# Editing a minibinder against RNA-binding protein 15B

The binder covers a face of RNA-binding protein 15B made largely of strands and their flanking loops, where aromatic side chains lie among polar and positively charged ones. All structures and effects described here are predicted, with no measured binding data behind them.

Target sequence: MPEDDQRATRNLFIGNLDHSVSEVELRRAFEKYGIIEEVVIKRPARGQGGAYAFLKESERNHRTTEAEPKTLEEPKHETKKLKTLSEYAQTLQLGWNGLLVLKNSCFPTSMHILEGDQGVISGLLKDHTSGSKLTQLKIAQRLRLDQPKLDEVTRRIKQGSPNGYAVLLAIQSTPSGPGTEGVPTVEPGLQRRLLRNLVSYLKQKQAAGVISLPVGGSKGRDSTGMLYAFPPCDFSQQYLQSALRTLGKLEDEHMVIVIVRDTA

Starting binder, a helical chain of 84 residues: SLDDELEDIGEHFMEIVEEPNFRRNFRLQRDQYLQHFEQLAARIKGKDPETRRLHEALIQALREGKPDRFRAALRAWYAQVQSQ

Predicted starting complex, target first:
Amino acid sequence: MPEDDQRATRNLFIGNLDHSVSEVELRRAFEKYGIIEEVVIKRPARGQGGAYAFLKESERNHRTTEAEPKTLEEPKHETKKLKTLSEYAQTLQLGWNGLLVLKNSCFPTSMHILEGDQGVISGLLKDHTSGSKLTQLKIAQRLRLDQPKLDEVTRRIKQGSPNGYAVLLAIQSTPSGPGTEGVPTVEPGLQRRLLRNLVSYLKQKQAAGVISLPVGGSKGRDSTGMLYAFPPCDFSQQYLQSALRTLGKLEDEHMVIVIVRDTA
Amino acid sequence: SLDDELEDIGEHFMEIVEEPNFRRNFRLQRDQYLQHFEQLAARIKGKDPETRRLHEALIQALREGKPDRFRAALRAWYAQVQSQ
């Protein structure tokens, strides 16, 4: 019942905070109203205004939360318990994990291989200066989700098939707690946020995120390519048909990642 | 940079104004929004005239306590911020 979940969630703004305010303090002050799913604190340079925060909150007792086991044991045939897309992803080979980055936000993400070539992933998602696996992927551009643009992506996939593309399922790689220790703000200039916030952003923009590969530019004869980060949409769902058959439904908090090597 | 910060502020406030319960939350949070955008006004003095004009419209809508006007002004302000 998606409508019930949306009705229970709200976005709060709290201004005029002390620059030393901590996430623990904010969570404690607001926990009586519901579950705090995300806290984003902004601290302008001194003299540029007070600190402020955005909180995402859901109602605690509107759901059949973990209030009890409601875990009426299901028939043994369903003990596999692939009920969520996250659980489904764990049955797939891990292709990459790290932080997706957009502007000043980072999103912990694991990407699991749905189809295509693992060599494309390892070859393009490395730091060509050091040769090491990339730990961050910065989304620098957007691709509007209109049919001509999607047709071009499809054409590039077909031209790269079978060894020049990969498709991955991206999911949140860490639970949303403990956000108070989420010293994610100790990373210079980045705020750690839930993956669903990136999803919501891209859905609002009606776009996929785009990253040119390799990061930092090509040197000479290095392979090049593109990464497309799709929010849930008709185009990306075509790659999730097995997941849909297995789970019966798909949660909105995921992305489909398409990596395509450029042809020579 | 200030432009990145303004865009970030806009992104978060768009989530606030577009959610179903915005009007109810506006009543509870208006004074917080107003204080924030009034403080921000000093930092945007160097921005283009249209950004400054739209920012003043935001503040006016907040002073008048008009949630629909605030949402409209925010949409316009954010579009202008993104175009710079």

Each mutant is compared with the parent sequence, the best design so far. Edits always refer to the binder.

## Phenylalanine 13 to aspartate, glutamine 29 to methionine

The binder's Phe13, in helix 1, rests against the target's Phe13 and Phe54. Gln29, in helix 2, touches target Leu12 and Phe13 and hydrogen-bonds to the latter's backbone.

The mutant's predicted hold on the target is weaker, and no reliable pose emerges. A charge among aromatic rings and a lost hydrogen bond could each be responsible.

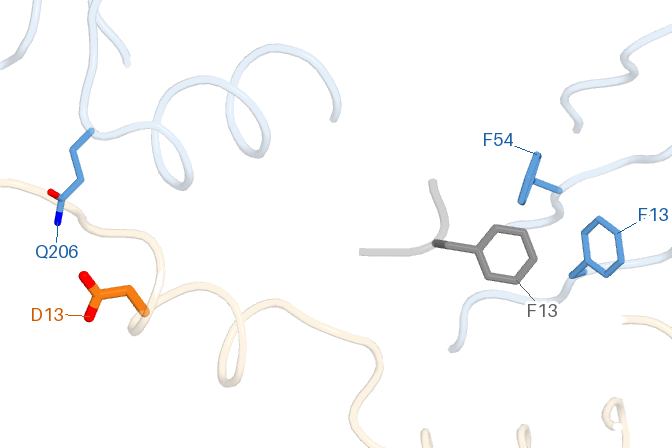
Phenylalanine 13 to aspartate, overlaid on the parent's pose near target Phe13 and Phe54, with the old side chain gray, the new orange and target residues blue. In every panel, a dashed line is a polar contact in that particular model; the text counts only contacts that most of the models share.

## Glutamate 11 to arginine, phenylalanine 13 to aspartate

Glu11, in helix 1, forms a salt bridge with target Lys103 and leans on Tyr201. The binder's Phe13 has the aromatic partners just described.

It seems from the model that this mutant binds far less strongly than the parent sequence. Again the pose is uncertain. The shared aspartate is the likely culprit, since burying charge is costly, but it is never tested alone.

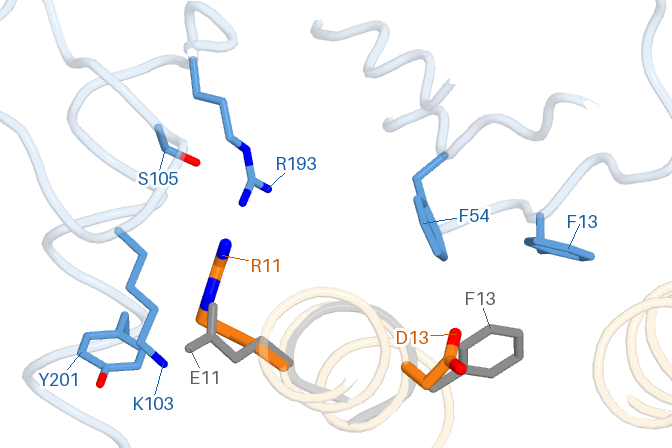
Glutamate 11 to arginine and phenylalanine 13 to aspartate, overlaid on the parent's pose near target Lys103, Tyr201, Phe13 and Phe54.

## Glutamate 11 to glutamine, glutamine 32 to serine

Glu11 pairs with target Lys103. Gln32, in helix 2, lies against target Phe13 and hydrogen-bonds to the Gly15 backbone.

Judged against the parent sequence, these edits confer essentially no change in predicted binding. The binder shifts: Gln11 has no lasting partner, Ser32 keeps only the Phe13 contact, and Arg43 loses its hydrogen bond to target Gln48. The Lys103 bridge appears dispensable.

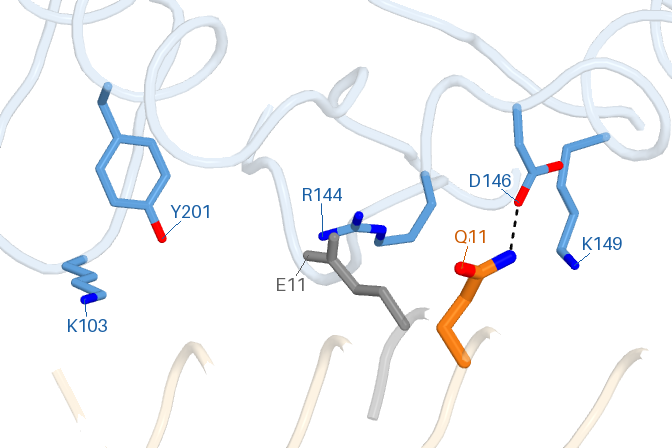
Glutamate 11 to glutamine, with target Lys103 and Tyr201.

## Glutamate 11 to isoleucine, methionine 14 to phenylalanine, tyrosine 78 to arginine

Besides Glu11, this mutant replaces Met14, which grazes target Gln204, and helix 4's Tyr78, which has no stable contact.

If these edits go ahead, the parent sequence is expected to be roughly matched as a binder. Ile11 brushes target Arg193 and Asn197, Phe14 finds no partner, and Arg78 hydrogen-bonds to target Ser200. In the shifted pose the binder's Asp4 takes over the Lys103 bridge, perhaps compensating.

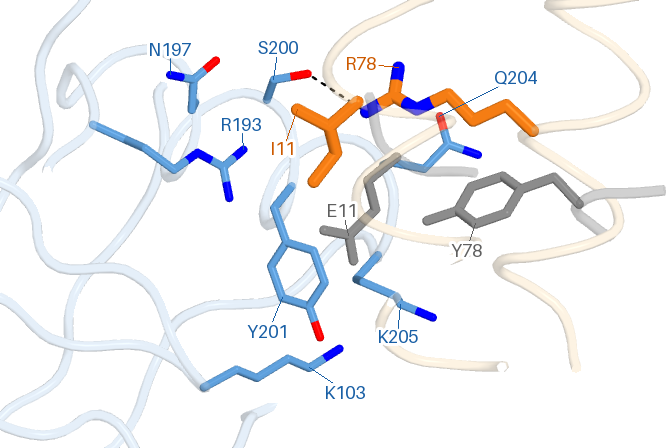
Glutamate 11 to isoleucine and tyrosine 78 to arginine, with target Lys103, Arg193, Asn197 and Ser200.

## Methionine 14 to glutamine, arginine 43 to glutamate

Met14 sits at the interface's margin, while Arg43, in helix 2, packs against and hydrogen-bonds to target Gln48.

Predicted recognition of the target about equals that of the parent sequence. The pose moves, leaving Gln14 free and Glu43 just skimming Gln48, so this loop contact probably contributes little.

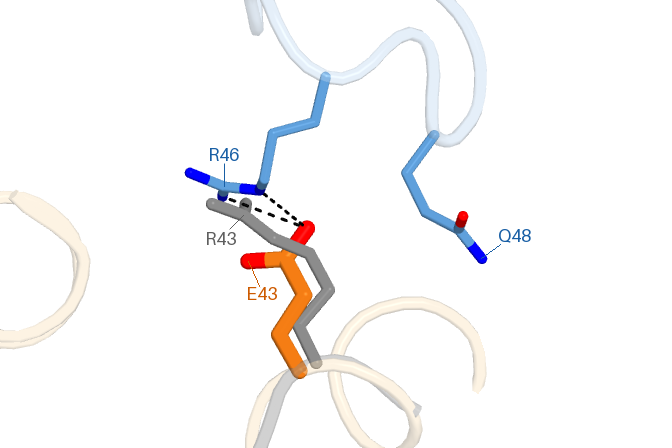
Arginine 43 to glutamate near target Arg46 and Gln48, with the parent overlaid on the new pose.

## Tyrosine 33 to tryptophan

Tyr33, in helix 2, presses against target Phe13.

With this edit, the binder's computed hold is weaker. No dependable pose is found; the larger ring may not fit among the side chains surrounding Phe13.

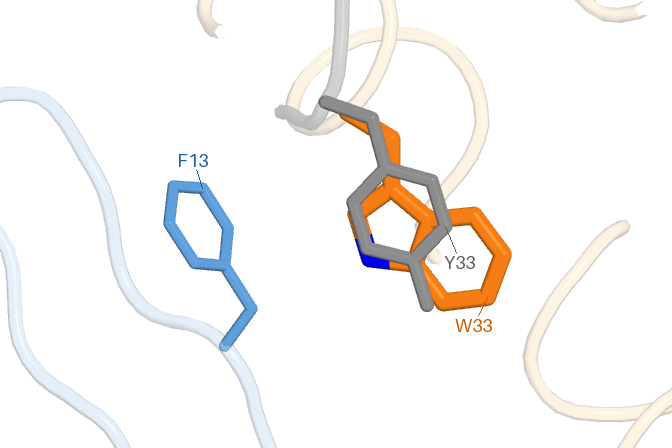
Tyrosine 33 to tryptophan beside target Phe13.

## Glutamine 32 to isoleucine

Gln32 meets both the target's Phe13 and its Gly15 backbone.

This mutant seems, in the model, to bind less strongly than the parent sequence, and its placement is uncertain. Serine lost the hydrogen bond without an evident penalty, so isoleucine's branched, nonpolar bulk is the likelier problem.

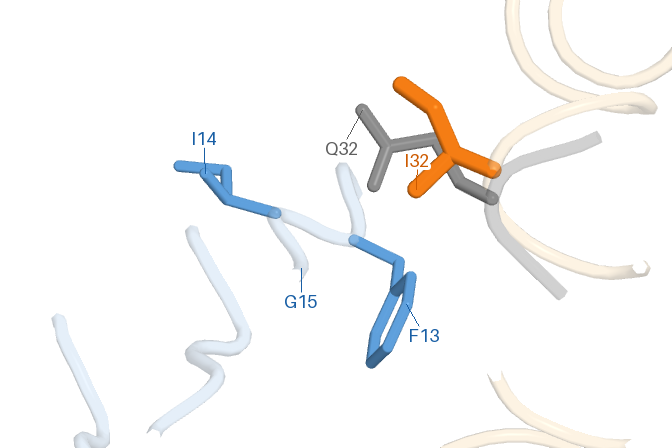
Glutamine 32 to isoleucine beside target Phe13, Ile14 and Gly15.

## Glutamine 32 to glycine, glutamate 38 to glutamine

Gln32 again gives up its Phe13 and Gly15 partners on the target. Glu38, further along helix 2, has no regular contact.

Judged against the parent sequence, the pair confers improved predicted binding. The pose shifts, Gly32 scarcely reaches Phe13, and Gln38 remains free, so the contacts do not explain the gain. This mutant becomes the parent sequence.

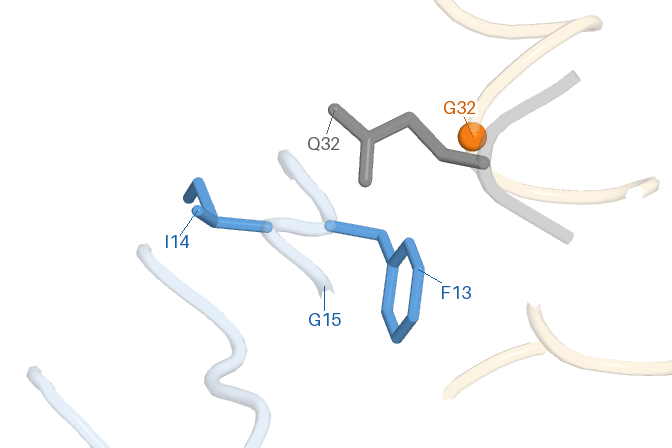
Glutamine 32 to glycine beside target Phe13, Ile14 and Gly15.

## Tyrosine 78 to glutamine

In this parent, Tyr78 lightly touches target Gln204.

If the edit goes ahead, the parent sequence is predicted to be about matched. Gln78 hydrogen-bonds to Gln204, but such a peripheral bond probably just replaces one with water. The edit is not kept.

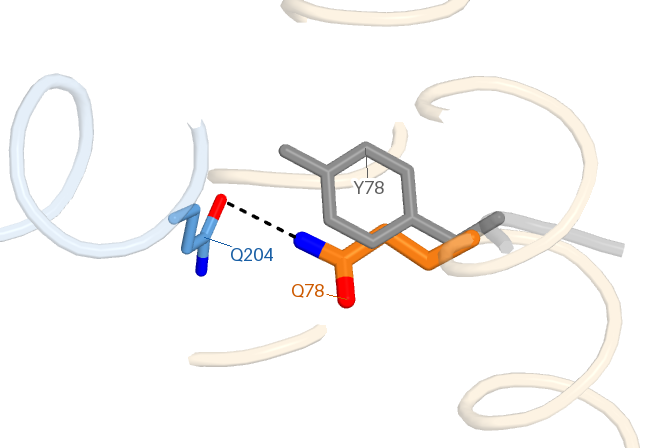
Tyrosine 78 to glutamine beside target Gln204.

## Asparagine 25 to aspartate, glycine 32 to glutamate, lysine 45 to arginine

Along helix 2, Asn25 grazes target Arg10, Gly32 grazes target Phe13, and Lys45 has no steady partner.

Predicted recognition is greatly improved over the parent sequence. Asp25 settles against Arg10, Glu32 packs against Phe13 and restores the Gly15 hydrogen bond, and Arg45 stays free. The binder's Glu19 loses its contacts with target Arg10 and the Asn11 backbone. Added negative charge may suit this basic surface, and glutamate favors helices more than glycine does, but no edit can be credited alone. All three carry forward.

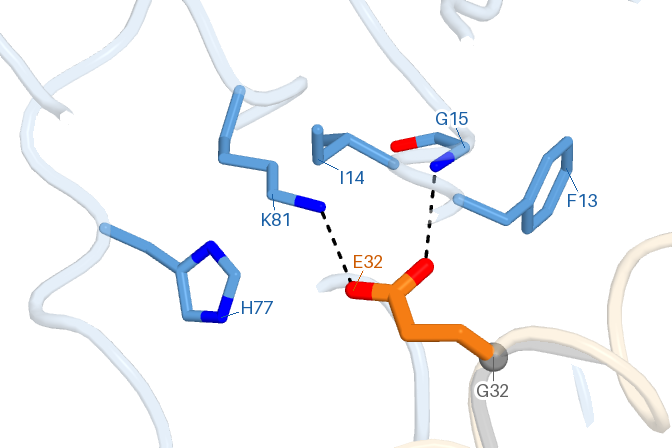
Glycine 32 to glutamate near target Phe13, Gly15 and Lys81, with the parent overlaid on the new pose.

## Arginine 24 to leucine, glutamine 39 to serine, isoleucine 44 to leucine

Also in helix 2, Arg24 brushes target Thr9 and Arg10, Gln39 hydrogen-bonds to target Asn16, and Ile44 makes no lasting contact.

The mutant's modelled hold is far weaker, with no trustworthy pose. Serine may be too short to reach Asn16, though the other edits could matter as much.

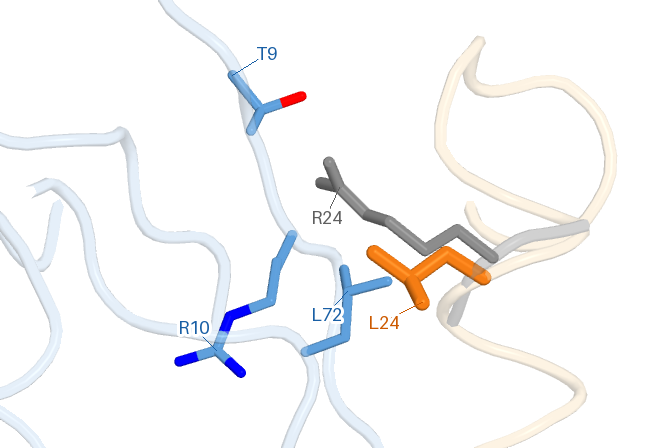
Arginine 24 to leucine, overlaid on the parent's pose near target Thr9 and Arg10.

## Histidine 36 to phenylalanine

His36, in helix 2, nestles against target Phe13 and Tyr52.

The prediction suggests that this mutant binds more strongly than the parent sequence. Phe36 keeps the same partners, and its less polar ring probably suits these aromatics better. The edit joins the parent sequence.

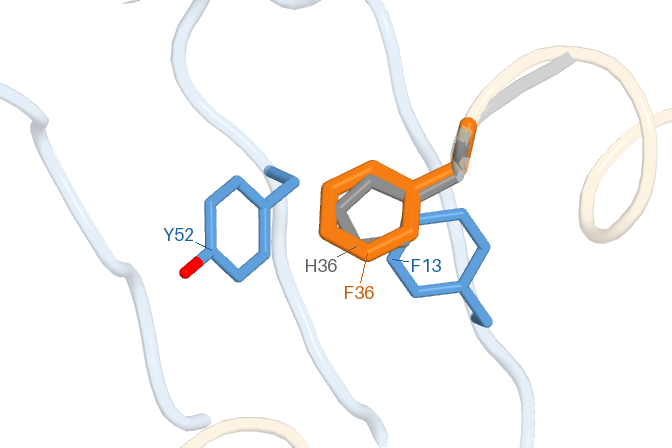
Histidine 36 to phenylalanine near target Phe13 and Tyr52, with the parent overlaid on the new pose.

## Histidine 12 to alanine, aspartate 31 to glycine

His12, in helix 1, lies against target Phe54. Asp31, in helix 2, has no consistent partner.

Judged against the parent sequence, these edits confer greatly diminished predicted binding. Ala12 still touches Phe54, Gly31 stays free, and the shifted binder gains contacts with target Tyr52 and Lys42. Alanine may cover Phe54 poorly, or glycine may loosen the helix.

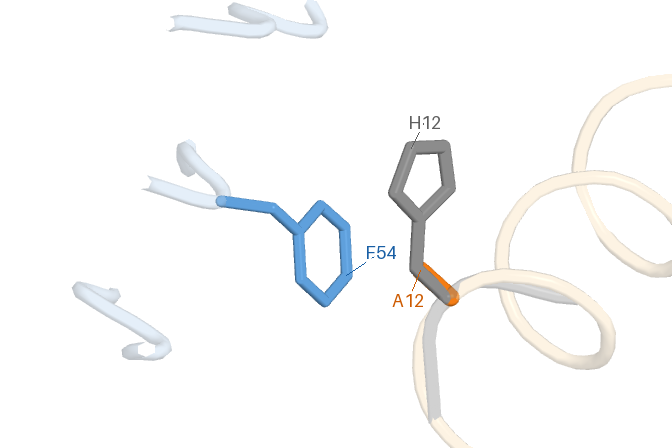
Histidine 12 to alanine beside target Phe54, with the parent overlaid on the new pose.

## Alanine 41 to glycine, isoleucine 44 to leucine, aspartate 68 to glutamate

Ala41 and Ile44 in helix 2 and Asp68 in helix 4 all lack steady target contacts.

If these edits go ahead, the parent sequence is expected to remain the better binder. The replacements stay clear of the target, while the pose shifts and Glu32 gains a salt bridge to target Lys81. Contacts do not account for the loss; the binder's own fold may suffer.

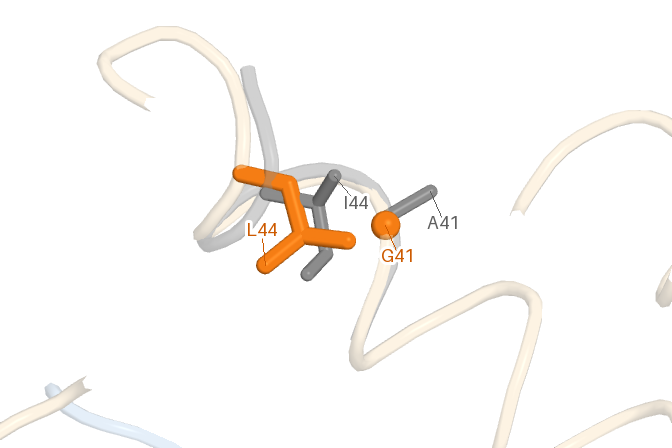
Alanine 41 to glycine and isoleucine 44 to leucine, with the parent overlaid on the new pose and no target residue close enough to draw.

## The resulting design

Best sequence overall: SLDDELEDIGEHFMEIVEEPNFRRDFRLQRDEYLQFFQQLAARIRGKDPETRRLHEALIQALREGKPDRFRAALRAWYAQVQSQ

It differs from the start at Asp25, Glu32, Phe36, Gln38 and Arg45, and is predicted to bind far better, with a confidently modelled interface.

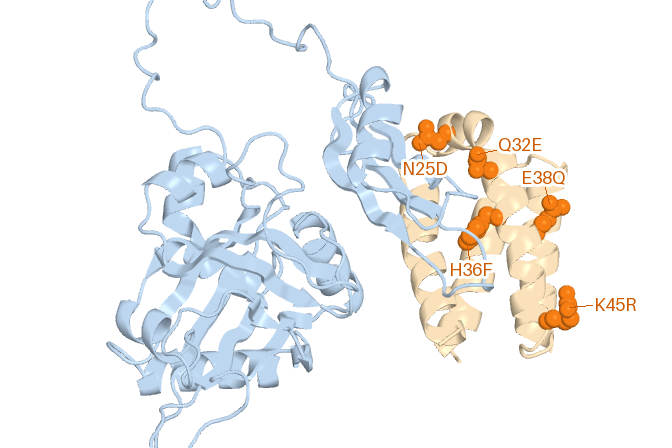
The final complex, with the target pale blue, the binder pale orange and changed side chains as orange spheres.

## What this target wants

The predictions favor close packing over the target's Phe13, Tyr52 and Phe54. The binder supplies aromatic rings at positions 12, 13, 33 and 36, supported by Ile9 and Ile16. Phenylalanine at 36 is the one gain traced to a single edit.

Around this core, the best design uses the polar side chains of Gln29 and Glu32 to bond to the target's backbone, and Gln35 and Gln39 to reach target Asn16. Acidic Asp8, Glu15 and Asp25 meet the target's lysines and arginines. Binder positions 11, 14, 43 and 78 appear tolerant.

The predictions argue against tryptophan at 33 and isoleucine at 32. Less directly, they disfavor aspartate at 13, shrinking His12, and the combination that replaces Arg24 and Gln39. Glycine in helix 2 calls for caution, since it accompanies a gain at 32 but losses at 31 and 41.